User: The target is DhaM, the phosphoryl donor subunit of dihydroxyacetone kinase from Succinivibrio, possibly just one domain of it. Where does my starting nanobody sit on it?

Target sequence: MIGIVVVSHSTKVAEGICDMVEQIASSSENKLPVIPAGGNAEGKLGTDPKKILEAIKKVDDGDGVVVLCDLGSGVISSQAAIAMLDDTQKSRVKIADAPLLEGAVGAAVEVASDSQSTIDLVVSAAEASRQLHKK

Starting nanobody: QVQLVESGGGLVQPGGSLRLSCAASGFPFRYYFMNWYRQVPGQGLEWVTSIGLMGGADYADSVKGRFTVSRDNPKSTVSLQMNSLKPEDTGVYYCMAEFWLNADDQHWGQGTQVTVSS

Structure prediction before any mutation:
Amino acid sequence: MIGIVVVSHSTKVAEGICDMVEQIASSSENKLPVIPAGGNAEGKLGTDPKKILEAIKKVDDGDGVVVLCDLGSGVISSQAAIAMLDDTQKSRVKIADAPLLEGAVGAAVEVASDSQSTIDLVVSAAEASRQLHKK
Amino acid sequence: QVQLVESGGGLVQPGGSLRLSCAASGFPFRYYFMNWYRQVPGQGLEWVTSIGLMGGADYADSVKGRFTVSRDNPKSTVSLQMNSLKPEDTGVYYCMAEFWLNADDQHWGQGTQVTVSS
């Protein structure tokens, strides 16, 4: 099952996004593999590659991980975290270029619909959200 | 073409049970919240239950413990099991689909009649 890491500069935003994804896209019987990685090392505004790395390792069951970020500097920190993985893990971890909430829901729906889905399909589901409209 | 087709309505005595079904086609069902509404004689349209994209359900207080909503995403169906039916449950039951991100993206069924009467 592909894991999902939510990266935000705010610890509370990352946690709140995970809570929303869980309520929108999960069933009562199965917990989605969605975890937060927000804030710097002190829990203040910022990002921390070590927190992101630990979240990736925690959620990866061998099938892969998609990373979603709030801002471009979260992408830089996520790239740094991925660079610290071994070559096997690194090849199955990808950053989706998508709006944070909409992308996380898109990824979660794909994962929940097909536990055999691939990292590329989950990334594509997240990135499809760029074209969605609230009105 | 987008379609929502309800079935399973009918006449039942108080305390009885019915199972409604709603078959969907023409839209990406797994991305839509599914809802049941009812039109009760002498009242407006009343929300009955909603079910999230993968099965998390919520119910109006008047039906909690008696009604159970479920969905089958591969078959694009939503079902409503109605137990311990009361005359107050009489009405036309509509299924409604709402896109998770945009509440204006809605589809409505034609409705099915439920009558609870001696």

Advisor: It covers a largely nonpolar helical surface that includes target I24, V105 and V109, along with acidic E102 and E110 and a loop carrying L132 and K134. All structures here are modeled, so every binding effect is a prediction, not a measurement. Numbering runs sequentially along each chain, with no antibody scheme.

User: Each trial edits the binder and is compared with the best design so far, the parent. What does G52->S/M54->V/N102->K do?

Advisor: It ranks far worse. In the parent's CDR2, G52 grazes target I24 and M54 lies against target A25, S26, V109 and A112, while N102 in CDR3 meets target K134. The variant has no reliable pose, and no single edit can be blamed.

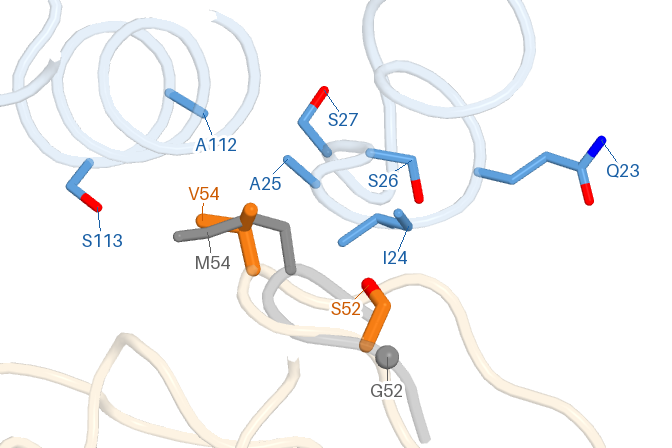
M54->V and G52->S near target I24, A25, S26 and A112, with old side chains gray, new ones orange and target residues blue. Here and below, any dashes link polar atoms that lie close in one sampled model; the text follows the consensus of the predictions, so the two can differ.

User: What about F33->L?

Advisor: Predicted binding is much weaker. F33 in CDR1 rests on target I24, and with leucine the binder cannot be placed with confidence. Leucine is also nonpolar, so the ring's size or shape may matter.

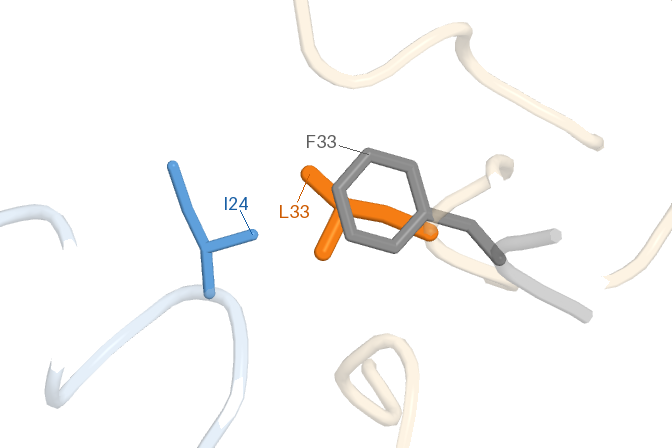
F33->L beside target I24.

User: How does Y31->I/G52->Y/L101->R fare?

Advisor: It is a far poorer predicted binder. In the parent, Y31 in CDR1 touches target V109, G52 skims target I24, and L101 in CDR3 contacts target E102, L132 and K134. Arginine could in principle pair with that glutamate, but no dependable pose emerges, and the edits' effects cannot be separated.

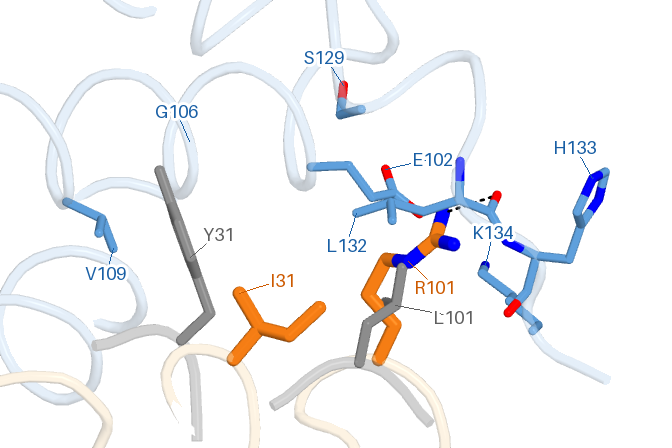
L101->R and Y31->I near target E102, V109, L132 and K134.

User: And M54->I/F99->L/L101->F?

Advisor: This ranks far better and becomes the parent. Binder I54 keeps target A25, V109 and A112 but drops S26. In CDR3, L99 still meets target L132, and F101 adds target H133 to the leucine's contacts. CDR1 shifts too: P28 gains target Q131 and L132, R30 gains target A125, and Y31 leaves target V109. Binder W100 loses target E102. A closer fit along the target's C-terminal loop may explain the gain, though this trial cannot divide the credit.

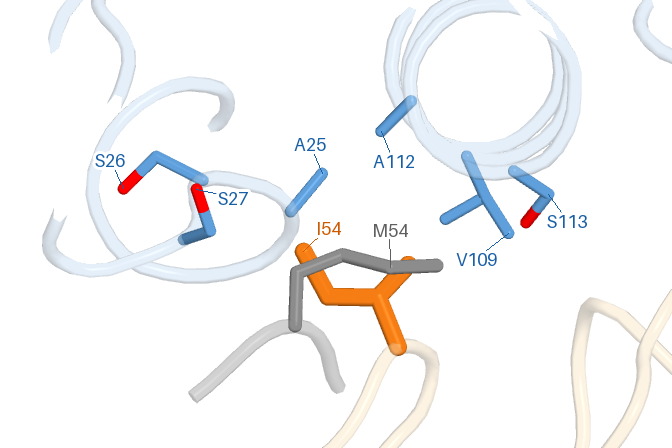
M54->I among target A25, S26, V109 and A112.

User: What happens with Y31->W?

Advisor: It is predicted to impair binding severely. In this parent, Y31 nestles against target G106, S129 and L132 and hydrogen bonds to the backbone of target A125 and A126. Tryptophan leaves the pose uncertain, perhaps because its larger ring fits that space badly.

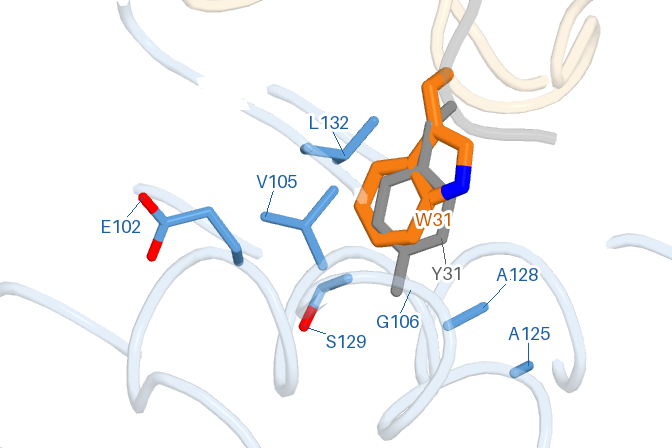
Y31->W near target G106, A125, S129 and L132.

User: What does N102->S do?

Advisor: The variant ranks much worse. Both side chains lie against target K134, but the backbone hydrogen bond moves from target H133 to K134. Asparagine's longer reach may suit this loop, although so small a contact change hardly explains so large a loss.

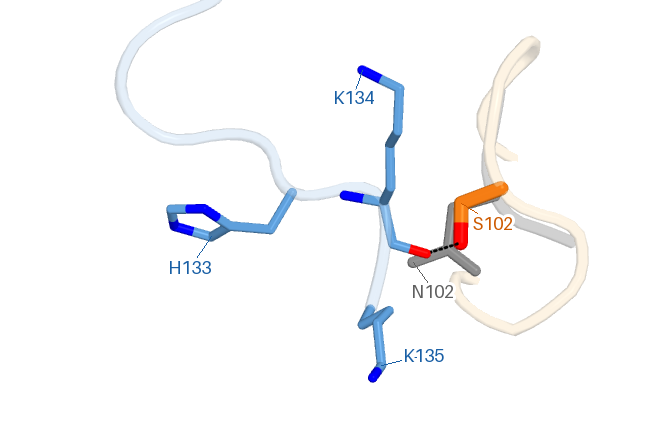
N102->S beside target H133, K134 and K135.

User: How about L53->F?

Advisor: Predicted binding is far weaker. L53 in CDR2 leans on target V109, and the phenylalanine variant finds no convincing placement. A rigid aromatic ring may be too bulky against this helix.

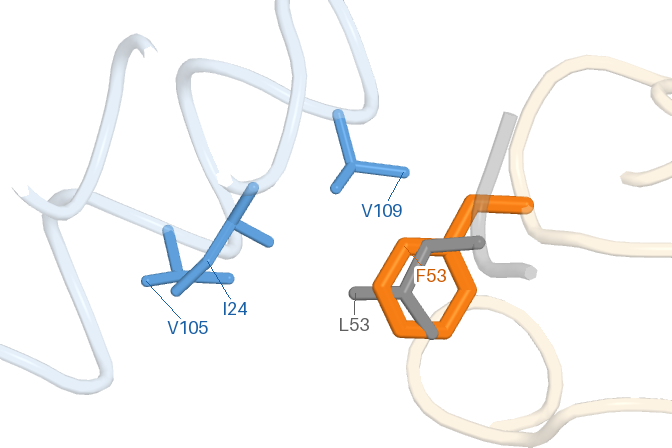
L53->F near target I24, V105 and V109.

User: And L99->A?

Advisor: That makes a much poorer predicted binder. Binder L99 touches target L132, whereas the alanine variant has no trustworthy pose. A methyl group is probably too short to maintain that nonpolar contact.

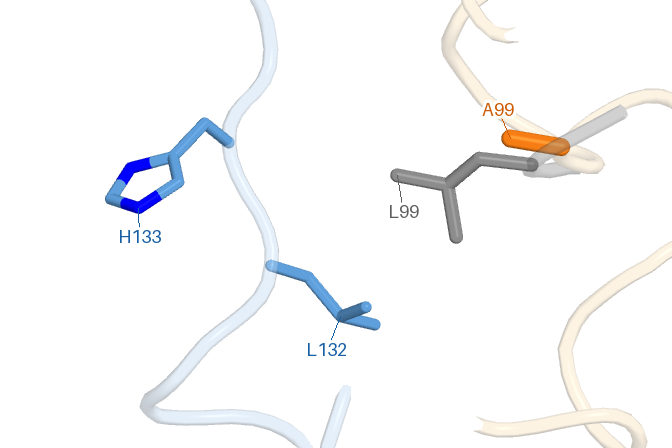
L99->A beside target L132 and H133.

User: What comes of Y31->G/Y32->V/F101->W?

Advisor: It ranks far worse. The parent's Y31 and Y32 in CDR1 and F101 in CDR3 all converge on target L132, and the variant cannot be positioned reliably. Removing the tyrosine rings could leave a gap, and tryptophan could crowd the loop, but neither effect is isolated.

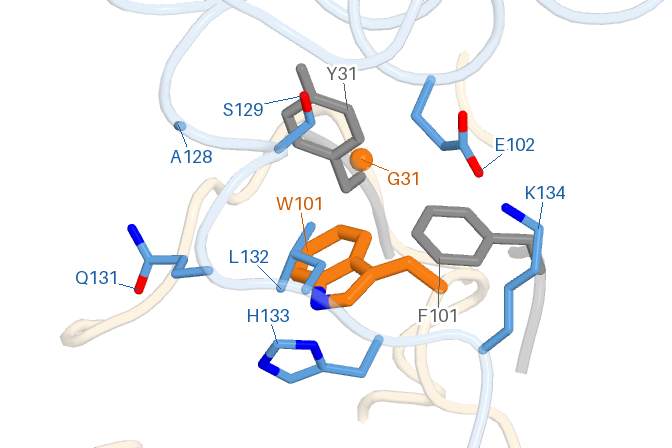
Y31->G and F101->W, with the variant laid onto the parent's pose, near target E102, S129, L132 and K134.

User: What about G52->K?

Advisor: Predicted binding is stronger, and this becomes the parent. Neither glycine nor lysine holds a steady target contact here, so the contacts do not explain the gain. Replacing a flexible glycine might stabilize CDR2, but that is conjecture.

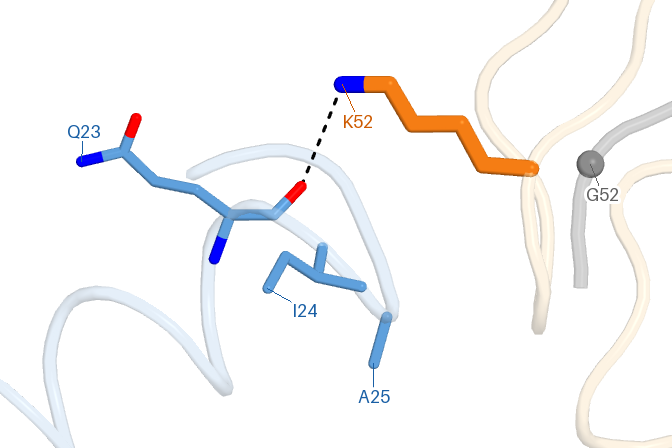
G52->K near target Q23, I24 and A25.

User: How does F101->L fare?

Advisor: Restoring leucine is predicted to impair binding greatly. Binder F101 lies against target E102, L132, H133 and K134, whereas leucine meets target I24 in a shifted pose. Binder K52 and L53 pick up target S26 and I24 respectively, while binder P28 and L99 lose target L132. This isolates one of the earlier combined edits and suggests that the ring anchors the binder to the C-terminal loop.

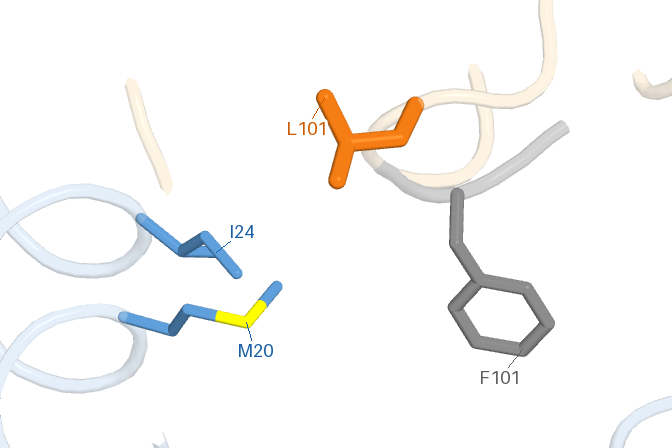
F101->L, with the parent laid onto the variant's pose, near target M20 and I24.

User: And Y31->F?

Advisor: It ranks about the same, so the parent keeps tyrosine. Binder F31 retains target G106, S129 and L132 and adds A128, but lacks the hydrogen bonds to the target's A125 and A126 backbone. The ring's fit appears to matter more than the hydroxyl.

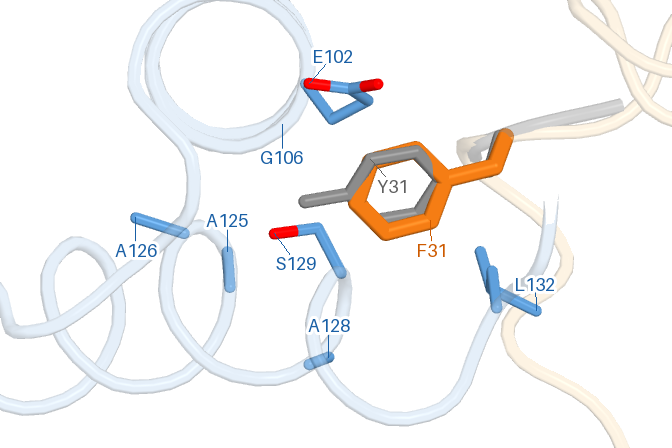
Y31->F among target G106, A125, A126, A128, S129 and L132.

User: What does Y31->W do now that the parent carries K52?

Advisor: Again, predicted binding is far weaker. Binder W31 reaches target E102, G106, S129 and L132, without tyrosine's backbone hydrogen bonds. Binder P28 and L99 lose target L132, while binder F33 and L53 gain target I24. Since phenylalanine manages without those bonds, bulk is the likelier problem.

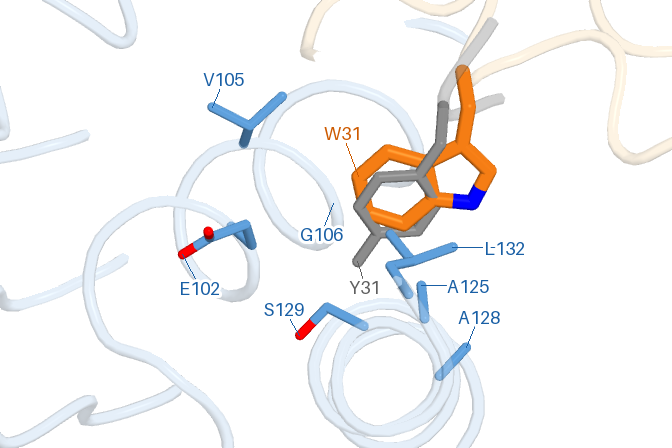
Y31->W near target E102, G106, S129 and L132.

User: What happens with I54->E?

Advisor: The design ranks much worse. Binder I54 sits on target A25, V109 and A112, and glutamate yields no credible pose. Burying a carboxylate there probably costs it its surrounding water without offering a polar partner in return.

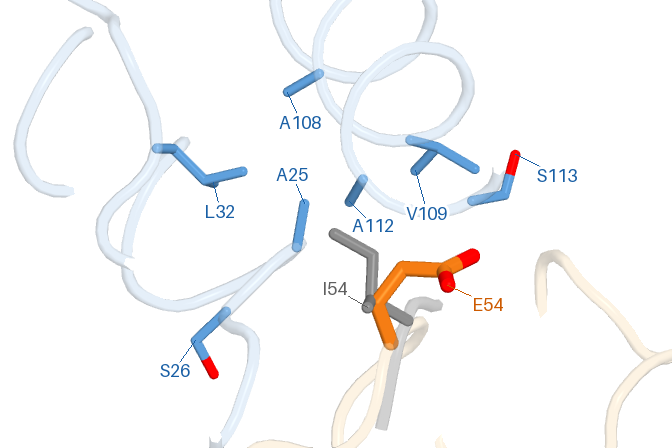
I54->E among target A25, V109 and A112.

User: How about R30->M?

Advisor: It is a better predicted binder and becomes the parent. Binder R30 contacts target G106, V109 and A125 and forms a salt bridge with E110. Methionine keeps only V109 and A125, and binder I54 loses target A25. An uncharged chain may suit this nonpolar patch better, and exposed salt bridges often contribute little because water competes for both charges.

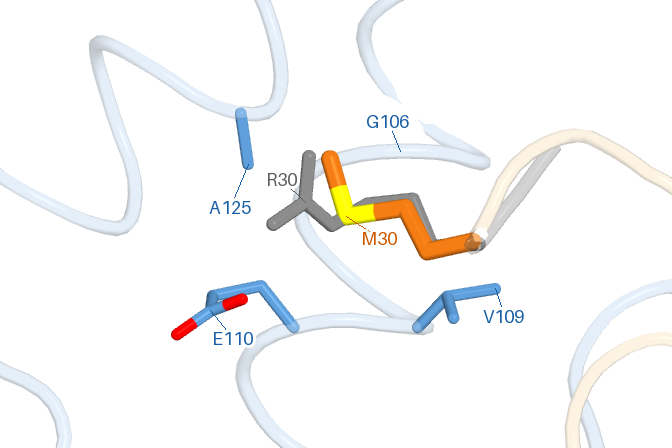
R30->M beside target G106, V109, E110 and A125.

User: What comes of P28->N/M30->L/L53->R?

Advisor: Together they are predicted to impair binding sharply. The parent's P28 rests on target A128, Q131 and L132, its M30 on target V109 and A125, and its L53 on V109 as well. The variant's placement is unresolved. Putting polar groups into these contacts may be costly, but any of the edits could be responsible.

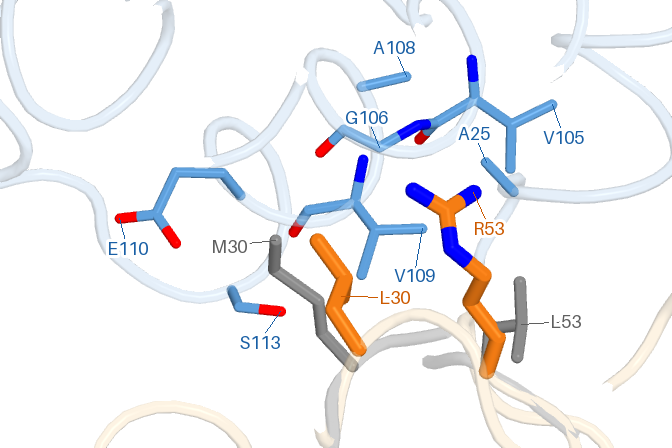
M30->L and L53->R, with the variant laid onto the parent's pose, near target V105, V109 and E110.

User: And Y32->S?

Advisor: It ranks far worse. Binder Y32 touches target L132, while serine has no lasting contact. Its neighbors rearrange: P28 loses target Q131, M30 trades target A125 for G106, and Y31 hydrogen bonds to the backbone of target E102 in place of A125. The ring may help hold CDR1 in position.

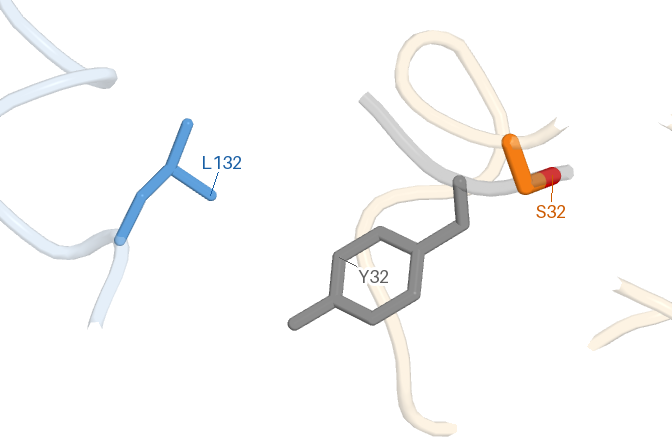
Y32->S beside target L132.

User: What about Y32->L?

Advisor: This too is a much poorer predicted binder. Leucine fails to keep tyrosine's contact with target L132. Binder P28 loses target Q131 and L132, and binder M30 loses target A125, while binder F33 and K52 gain target I24 and Q23 respectively. Nonpolar character alone seems insufficient, which points to tyrosine's shape or reach.

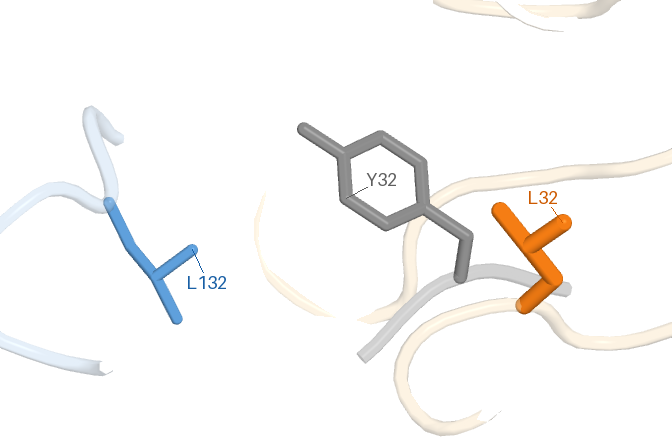
Y32->L beside target L132.

User: Which design ranks best overall?

Advisor: The one carrying R30->M/G52->K/M54->I/F99->L/L101->F. It ranks far better than the start, and its interface is predicted with confidence.

Final nanobody: QVQLVESGGGLVQPGGSLRLSCAASGFPFMYYFMNWYRQVPGQGLEWVTSIKLIGGADYADSVKGRFTVSRDNPKSTVSLQMNSLKPEDTGVYYCMAELWFNADDQHWGQGTQVTVSS

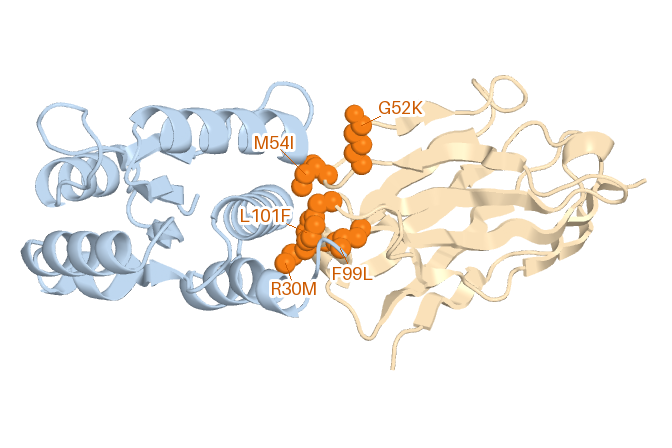
The whole final complex, with the target pale blue, the binder pale orange and side chains that differ from the start as orange spheres.

User: What does this target want from a binder?

Advisor: The predictions favor surrounding target L132 with binder P28, Y31, Y32, L99 and F101. Among the side chains tried, they prefer tyrosine or phenylalanine at 31, tyrosine at 32, something larger than alanine at 99 and phenylalanine at 101. Asparagine at 102 adds hydrogen bonds to the backbone of target H133 and K134.

Around target V109, they favor nonpolar, nonaromatic side chains: binder M30, L53 and I54. Lysine is preferred to glycine at 52, and phenylalanine to leucine at 33, though neither has a steady contact in the final model. Binder W100 covers target I24, L101 and V105, and framework N73 and P74 meet target S113, but no trial tests those positions.

The predictions argue against extra bulk at binder 31 or 53, a negative charge at 54, and smaller side chains at 32, 99, 101 or 102. Variants that gain contact with target I24 while giving up contact with L132 consistently rank far worse.